Variants of a minibinder against a cupin type-2 domain-containing protein

The target was a cupin type-2 domain-containing protein from Chloroflexota.

Target sequence: MGVIHRLQSQEHGELRWEGVPVRAYGPENSRAKDATRQILIGNDEGAQNFHLRYFAVQPGGHTSLDQHAHDHGVYVLHGRARLRLGDEEHEVRAGDAIYIPGNEVHQFFALGDEAFGFLCVVPAKR

Starting binder: QHFDPARFRRMTKAQKIAVFEYWLDLTIYLIEEIYYYRKARRRRGRLSRREQRILDRAERANREVLVILQFADGVANQNGFDVSDDFGPM

Co-folded model of the target and the binder:
Amino acid sequence: MGVIHRLQSQEHGELRWEGVPVRAYGPENSRAKDATRQILIGNDEGAQNFHLRYFAVQPGGHTSLDQHAHDHGVYVLHGRARLRLGDEEHEVRAGDAIYIPGNEVHQFFALGDEAFGFLCVVPAKR
Amino acid sequence: QHFDPARFRRMTKAQKIAVFEYWLDLTIYLIEEIYYYRKARRRRGRLSRREQRILDRAERANREVLVILQFADGVANQNGFDVSDDFGPM
């Protein structure tokens, strides 16, 4: 049976979906700063082939430095960021689509005074 | 520390996660070293011979660690769990 998570609110640039927990990246084992995650479609929804996740990064914050075997499809919903992609740096903003190949180093740093938010599609693991 | 594929396959889920975290931490340190020297080379035009040797060693080591991580991730997926979700963000 299909699942709908309704967009409920937007607080200071961070979106919230009904029925989706917000995970903050805490100080323990975390190399991220001022970042949160919502798994919009994942294991709880019974997704078999892909996961859809939303990340928000507050001004001055950043994601962890990451490198994974799987690829990522990213779509920026709001804000601006500096993106470390491999050994290059790019500025990205709302409306940009970003493909991150498997094993490519990536990290986002929020720019400006508004939250940076993006959707991220990754393969489901089996 | 050495990675033994046969031993890894026999480990419990908790043991596999711990091994994956070890190698992930190592590649993260190597990535930072590689990025530092590549950025310095871009800024300065070239590295010293010593600096280039450090970069070359880090790049070789990181390629080996990535093979290990790819193997470990594949074994974990065959056993129905995702080691990267248990460790950190994106």

All complexes were modeled, and every binding outcome is a prediction rather than a measurement.

The first mutant made two changes to the starting binder, Asp73Tyr and Asp82Ala. Both aspartates had touched target Lys125, Asp73 through a salt bridge. According to the prediction, it bound worse than its parent. It could not be placed reliably, though removing negative charge beside the lysine was a plausible cause.

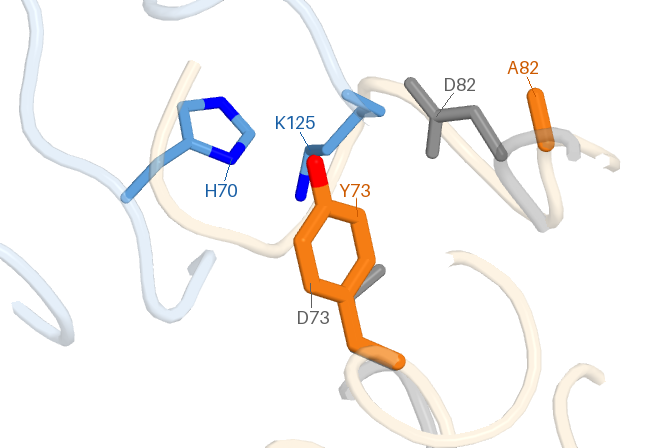
Asp73Tyr and Asp82Ala overlaid on the parent's pose near target His70 and Lys125, with old side chains gray, new ones orange and target residues blue. Dashes in these pictures mark polar contacts in a single prediction; the text follows the consensus of the predictions, so the two can differ.

Tyr35His came with Met90Leu. Binder Tyr35 had touched target Arg84 and hydrogen-bonded to Glu89, while Met90 filled the target's aromatic pocket of Phe55, His72, His106, Phe108 and Phe118. The model indicated essentially unaltered binding, and the parent stayed. The pose was too uncertain to interpret.

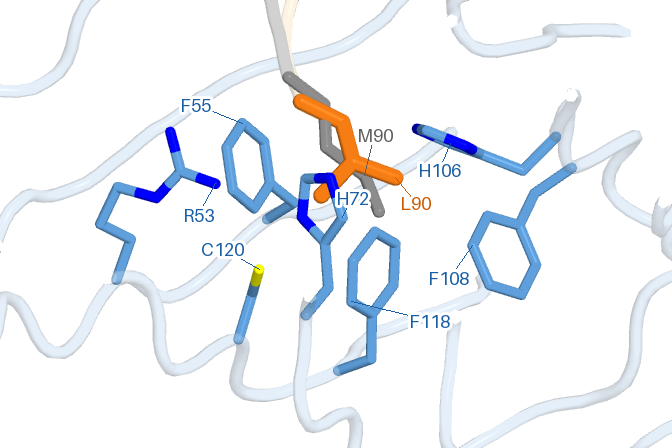
Met90Leu among target Phe55, His72, His106, Phe108 and Phe118.

Asp86Ile and Met90Phe replaced a residue with no stable contact and the pocket methionine. The model expected binding to rise, and this became the parent. Ile86 grazed target Arg23, Asn29 and Ser30, Phe90 lay against target Asp66 and His68, and binder Glu21 and Phe87 gained bonds to target Arg31. A rigid ring or the loss of an unpaired charge may have helped.

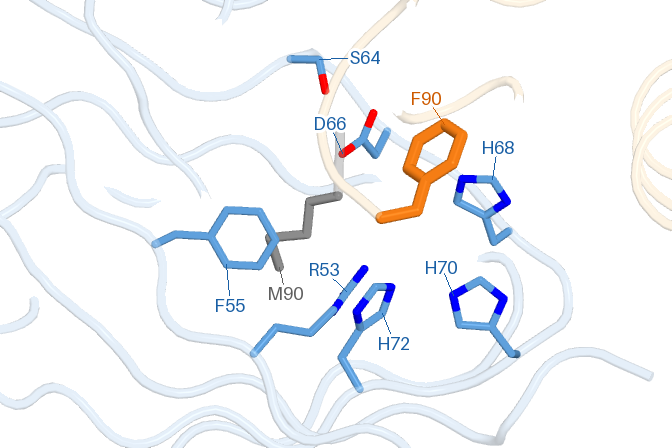
Met90Phe with target Phe55, Asp66, His68 and His72.

Glu32Asp shortened a side chain salt-bridged to target Arg84, and Ile86Leu reshaped one skimming target Arg23, Asn29 and Ser30. This binder was predicted to hold less tightly. Both residues kept those contacts, leaving no local explanation, although binder Asn77 and Ser84 lost theirs with target Lys125 and Arg37.

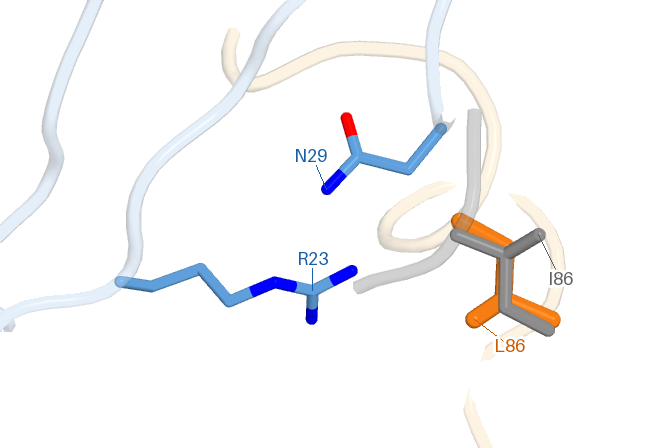
Ile86Leu beside target Arg23 and Asn29.

Asn77Val and Pro89Leu changed an asparagine resting on target Lys125 and a loop proline against target Tyr25 and Phe55. Expected binding was stronger than the parent's, and both were kept. Val77 met target Arg126, Leu89 met target Arg31, and binder Asp85 gained a salt bridge to target Arg23. Both new side chains may have suited the arginines' hydrocarbon stems.

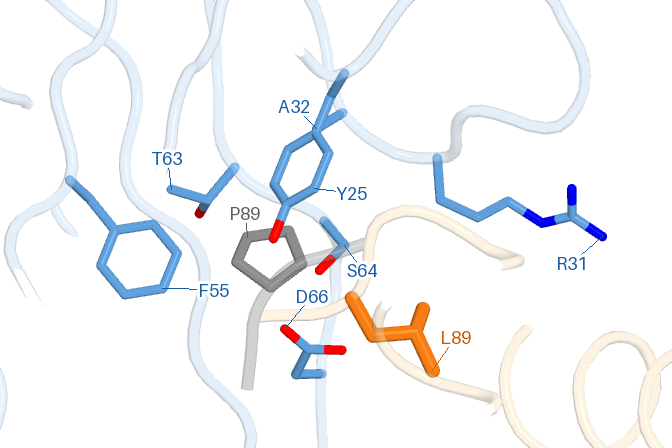
Pro89Leu with target Tyr25, Arg31 and Phe55.

Tyr35His was then tried alone, where the tyrosine on the binder's second helix had touched target Arg84 and Asp87 and hydrogen-bonded to Glu89. The prediction had it binding better, and it was carried forward. Histidine kept the packing but hydrogen-bonded to target Asp87, suggesting that a compact polar ring fitted this charged patch.

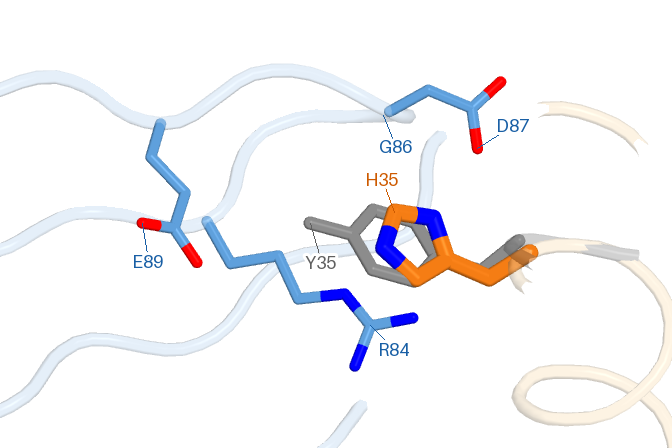
Tyr35His beside target Arg84, Asp87 and Glu89.

Arg38Tyr and Phe87Gln replaced an arginine salt-bridged to target Asp87 and a phenylalanine whose backbone bonded to that of target Arg31. The model returned severely impaired binding. No dependable pose emerged, so losing the charge pair was only a possible cause.

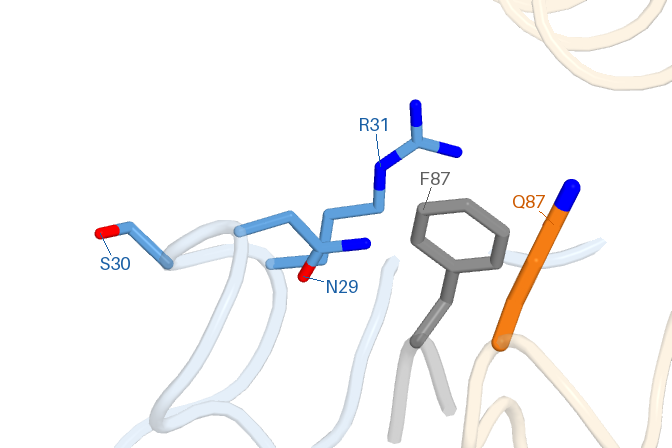
Phe87Gln near target Asn29, Ser30 and Arg31.

Asp85Trp changed a residue on the binder's fourth helix that bridged target Arg23 and Arg37. The model expected binding to fall steeply. Tryptophan lay against both arginines, and binder Glu21 and Leu89 lost hold of target Arg31. Packing apparently could not replace a negative charge between two positive ones.

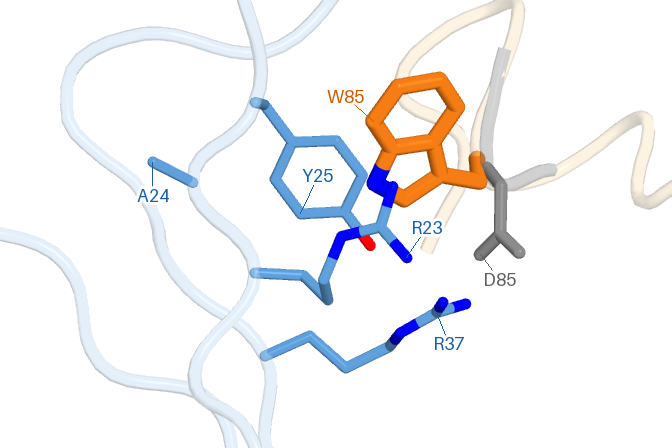
Asp85Trp with target Arg23, Tyr25 and Arg37.

Leu66Phe and Ile86Glu altered a leucine against target Gln67 and an isoleucine brushing target Asn29. The mutant was predicted to bind far less tightly. Phe66 spread across target Gln67, His68, Ala69 and Asn103, Glu86 stayed peripheral, and binder Ile31 left Gln67. The ring may have displaced neighboring packing, or an acid at 86 may have been unwelcome.

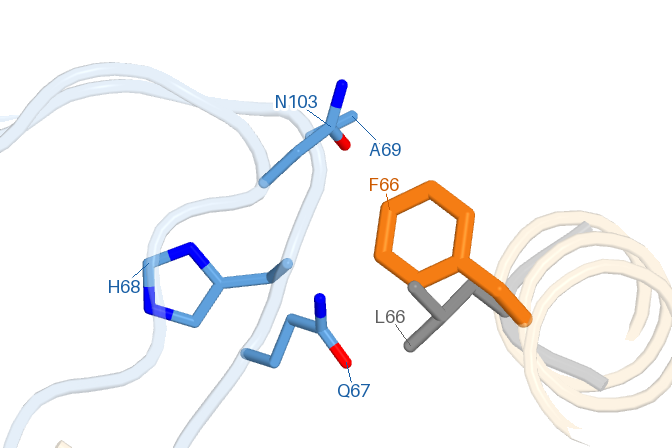
Leu66Phe against target Gln67, His68, Ala69 and Asn103.

Arg42Asn was paired with Phe87Glu. Binder Arg42 had only just reached target Asp87, and Phe87 made the backbone bond to target Arg31. Expected binding was much weaker than the parent's. Asn42 had no lasting contact, while Glu87 formed a salt bridge with Arg31, which lost binder Glu21 and Leu89. The new pair perhaps competed with existing contacts.

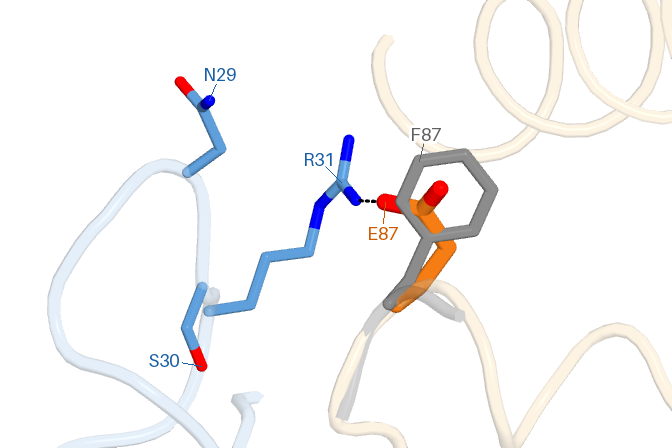
Phe87Glu near target Asn29, Ser30 and Arg31.

Ile31Glu and Leu89His replaced an isoleucine seated on target Leu65, Gln67 and Val105 and a leucine on target Arg31. By the prediction, this mutant bound far worse. Glu31 hydrogen-bonded to target Gln67 but lost Leu65, and His89 left Arg31 for glancing contacts. Placing a charge on a largely hydrophobic patch probably contributed.

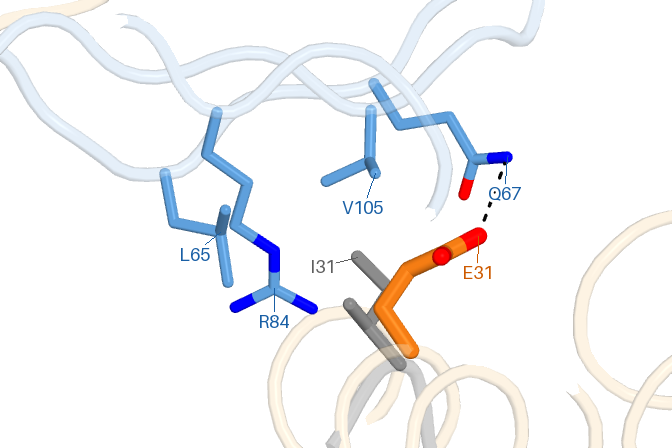
Ile31Glu among target Leu65, Gln67, Arg84 and Val105.

His35Arg and Phe90Gln changed the histidine bonded to target Asp87 and the terminal phenylalanine, which in this parent occupied the aromatic pocket. Modeled binding was greatly impaired. Arg35 paired with target Glu89 but sat close to Arg84, and Gln90 left the pocket residues to bond with target Thr63 and Asp66. Charge repulsion and lost hydrophobic burial were both likely costs.

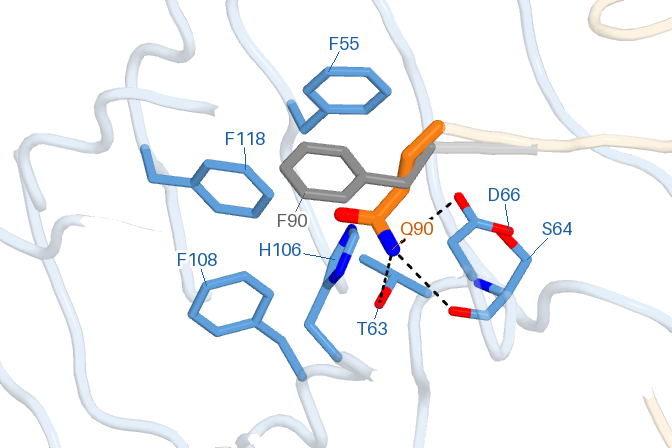
Phe90Gln with target Phe55, Thr63, Asp66 and Phe108.

Thr27Leu and Lys39Met lay on the binder's second helix, where the threonine grazed target Gln67 and the lysine had no consistent partner. The model expected binding to increase, and both changes joined the parent. Leu27 still only grazed Gln67, Met39 rested on target Asp87, and binder Ile28 and Leu66 gained target Leu65 and Asn103, respectively. The more hydrophobic helix face may have settled more snugly.

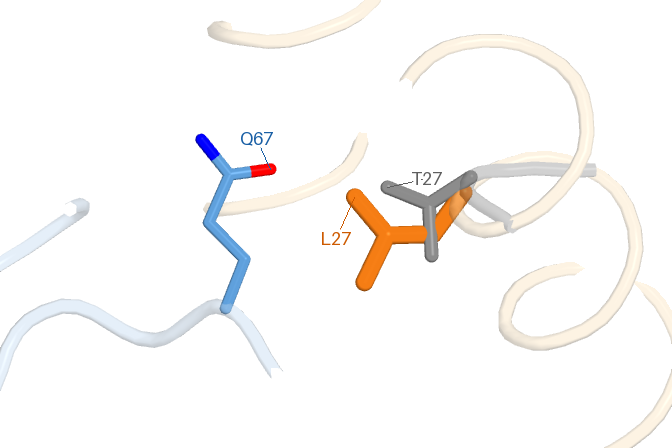
Thr27Leu beside target Gln67.

Asp85Glu lengthened the acid bridging target Arg23 and Arg37. This binder was predicted to hold about as tightly as the parent, which was retained. Both salt bridges survived, suggesting that charge mattered more here than exact length.

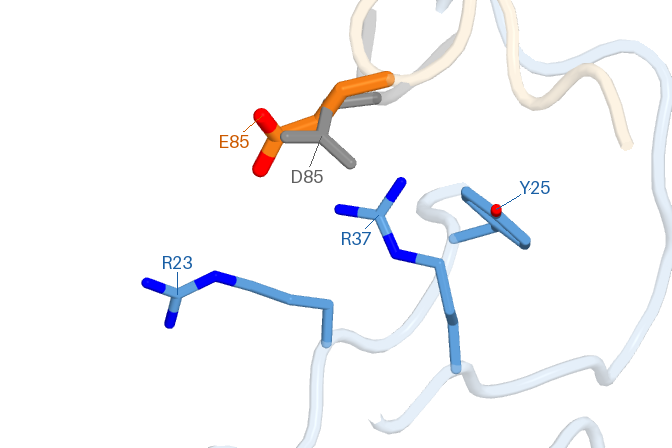
Asp85Glu with target Arg23, Tyr25 and Arg37.

Phe87Glu, on its own, changed the residue backbone-bonded to target Arg31. Binding was expected to be weaker than the parent's. Glu87 merely skimmed target Ser64 and Asp66, and both the backbone bond and binder Glu21's bridge to Arg31 disappeared. Phenylalanine may have helped keep this stretch of backbone in position.

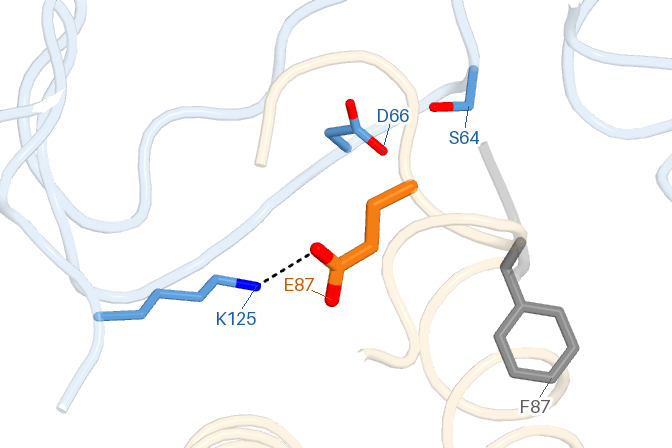
Phe87Glu near target Ser64, Asp66 and Lys125, with the parent overlaid on the mutant's pose.

Arg38Tyr and Ile86Pro replaced the arginine paired with target Asp87 and the isoleucine brushing target Asn29. According to the prediction, the mutant bound worse. Tyr38 touched Asp87 without a salt bridge, and Pro86 remained marginal. The missing charge was a likely cause, though proline could also have strained its helix.

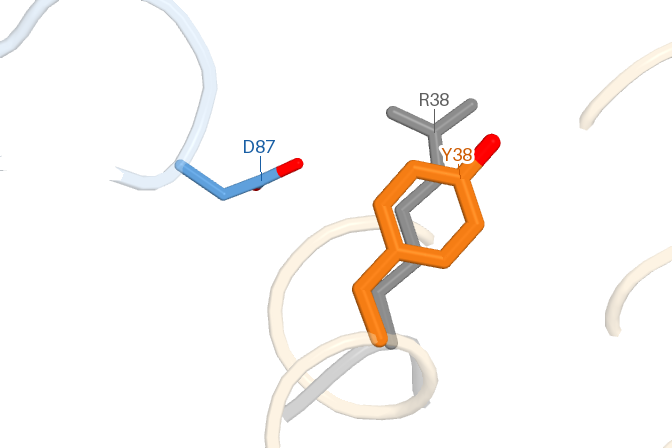
Arg38Tyr beside target Asp87.

Leu27His and Met39Gln put polar side chains where leucine had grazed target Gln67 and methionine had rested on target Asp87. The model reported impaired binding. His27 made fuller contact with Gln67, but Gln39 scarcely reached Asp87, and binder Ile28, Ile31 and Leu66 each lost some packing. Hydrophobic character at one or both sites seemed to help seat the helices.

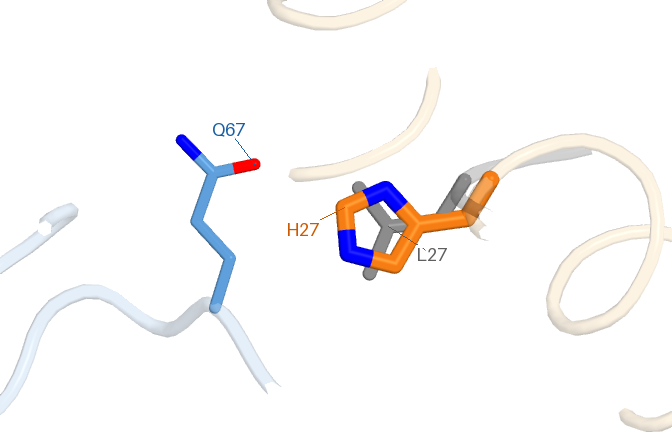
Leu27His beside target Gln67.

Leu27Tyr and Phe90Tyr changed the leucine near target Gln67 and the ring in the aromatic pocket. The model expected binding to drop sharply. Tyr27 hydrogen-bonded to Gln67, which lost binder Ile31 and Asn62, while Tyr90 stayed in the pocket without touching target Phe108 or Cys120. A buried hydroxyl, crowding at Gln67, or both could have been responsible.

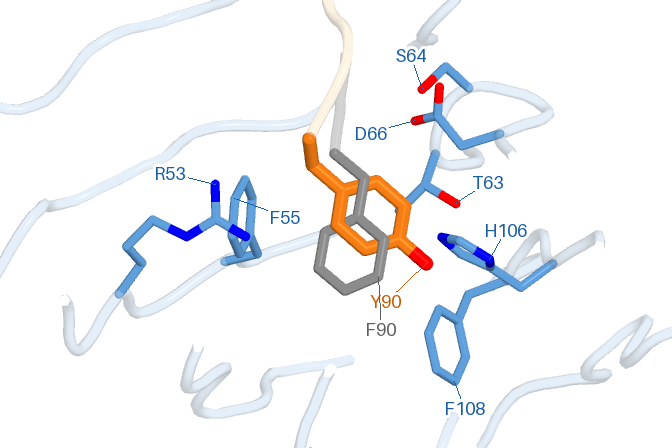
Phe90Tyr among target Phe55, Asp66, His106 and Phe108.

His35Asn and Leu66Phe replaced the histidine bonded to target Asp87 and the leucine on target Gln67 and Asn103. The mutant was predicted to bind much less tightly. Asn35 only brushed target Arg84, binder Arg38 and Met39 lost their packing on Asp87, and Phe66 again extended to target His68 and Ala69. Asparagine may have been too short, and the ring too bulky.

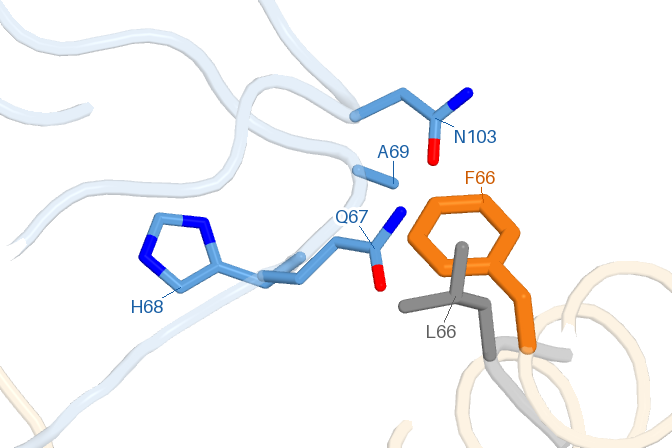
Leu66Phe with target Gln67, His68, Ala69 and Asn103.

The best design overall carried Thr27Leu, Tyr35His, Lys39Met, Asn77Val, Asp86Ile, Pro89Leu and Met90Phe. It was predicted to bind far better than the start, and its interface was modeled with confidence.

Best design: QHFDPARFRRMTKAQKIAVFEYWLDLLIYLIEEIHYYRMARRRRGRLSRREQRILDRAERANREVLVILQFADGVAVQNGFDVSDIFGLF

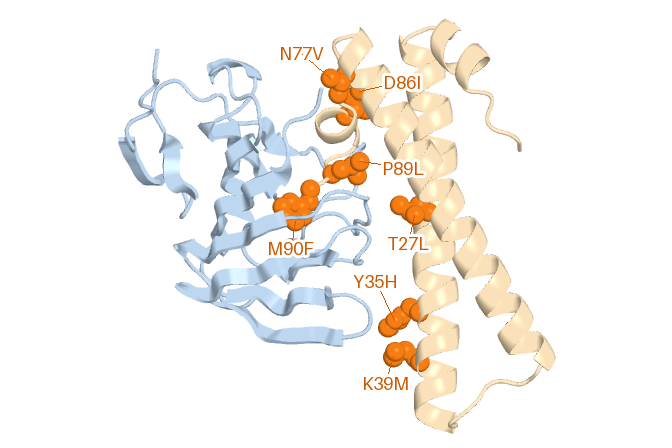
The final complex, with the target pale blue, the binder pale orange and side chains that differ from the start as orange spheres.

The predictions favored a hydrophobic anchor in the target's aromatic pocket, with phenylalanine at binder position 90 in the best design. They also favored aliphatic residues at binder positions 27, 31 and 66, around target Leu65, Gln67 and Val105. Methionine at 39, valine at 77, isoleucine at 86 and leucine at 89 belonged to the improved binders. All these positions were changed only in pairs, so their individual worth remained uncertain.

The clearest preferences came from single changes: histidine over tyrosine at binder position 35, facing target Asp87; either acid at 85, between target Arg23 and Arg37; and phenylalanine over glutamate at 87, beside target Arg31. The best model also matched charges elsewhere, with binder Glu21 and Asp25 on target Arg31, Glu32 on target Arg84, Arg38 on target Asp87, and Asp73 and Asp82 on target Lys125.

The predictions went against mutants that gave up such charge pairs, put polar side chains at binder positions 31 or 90, or placed rings at 27 or 66. New hydrogen bonds or wider contact did not rescue predicted binding when established packing was lost.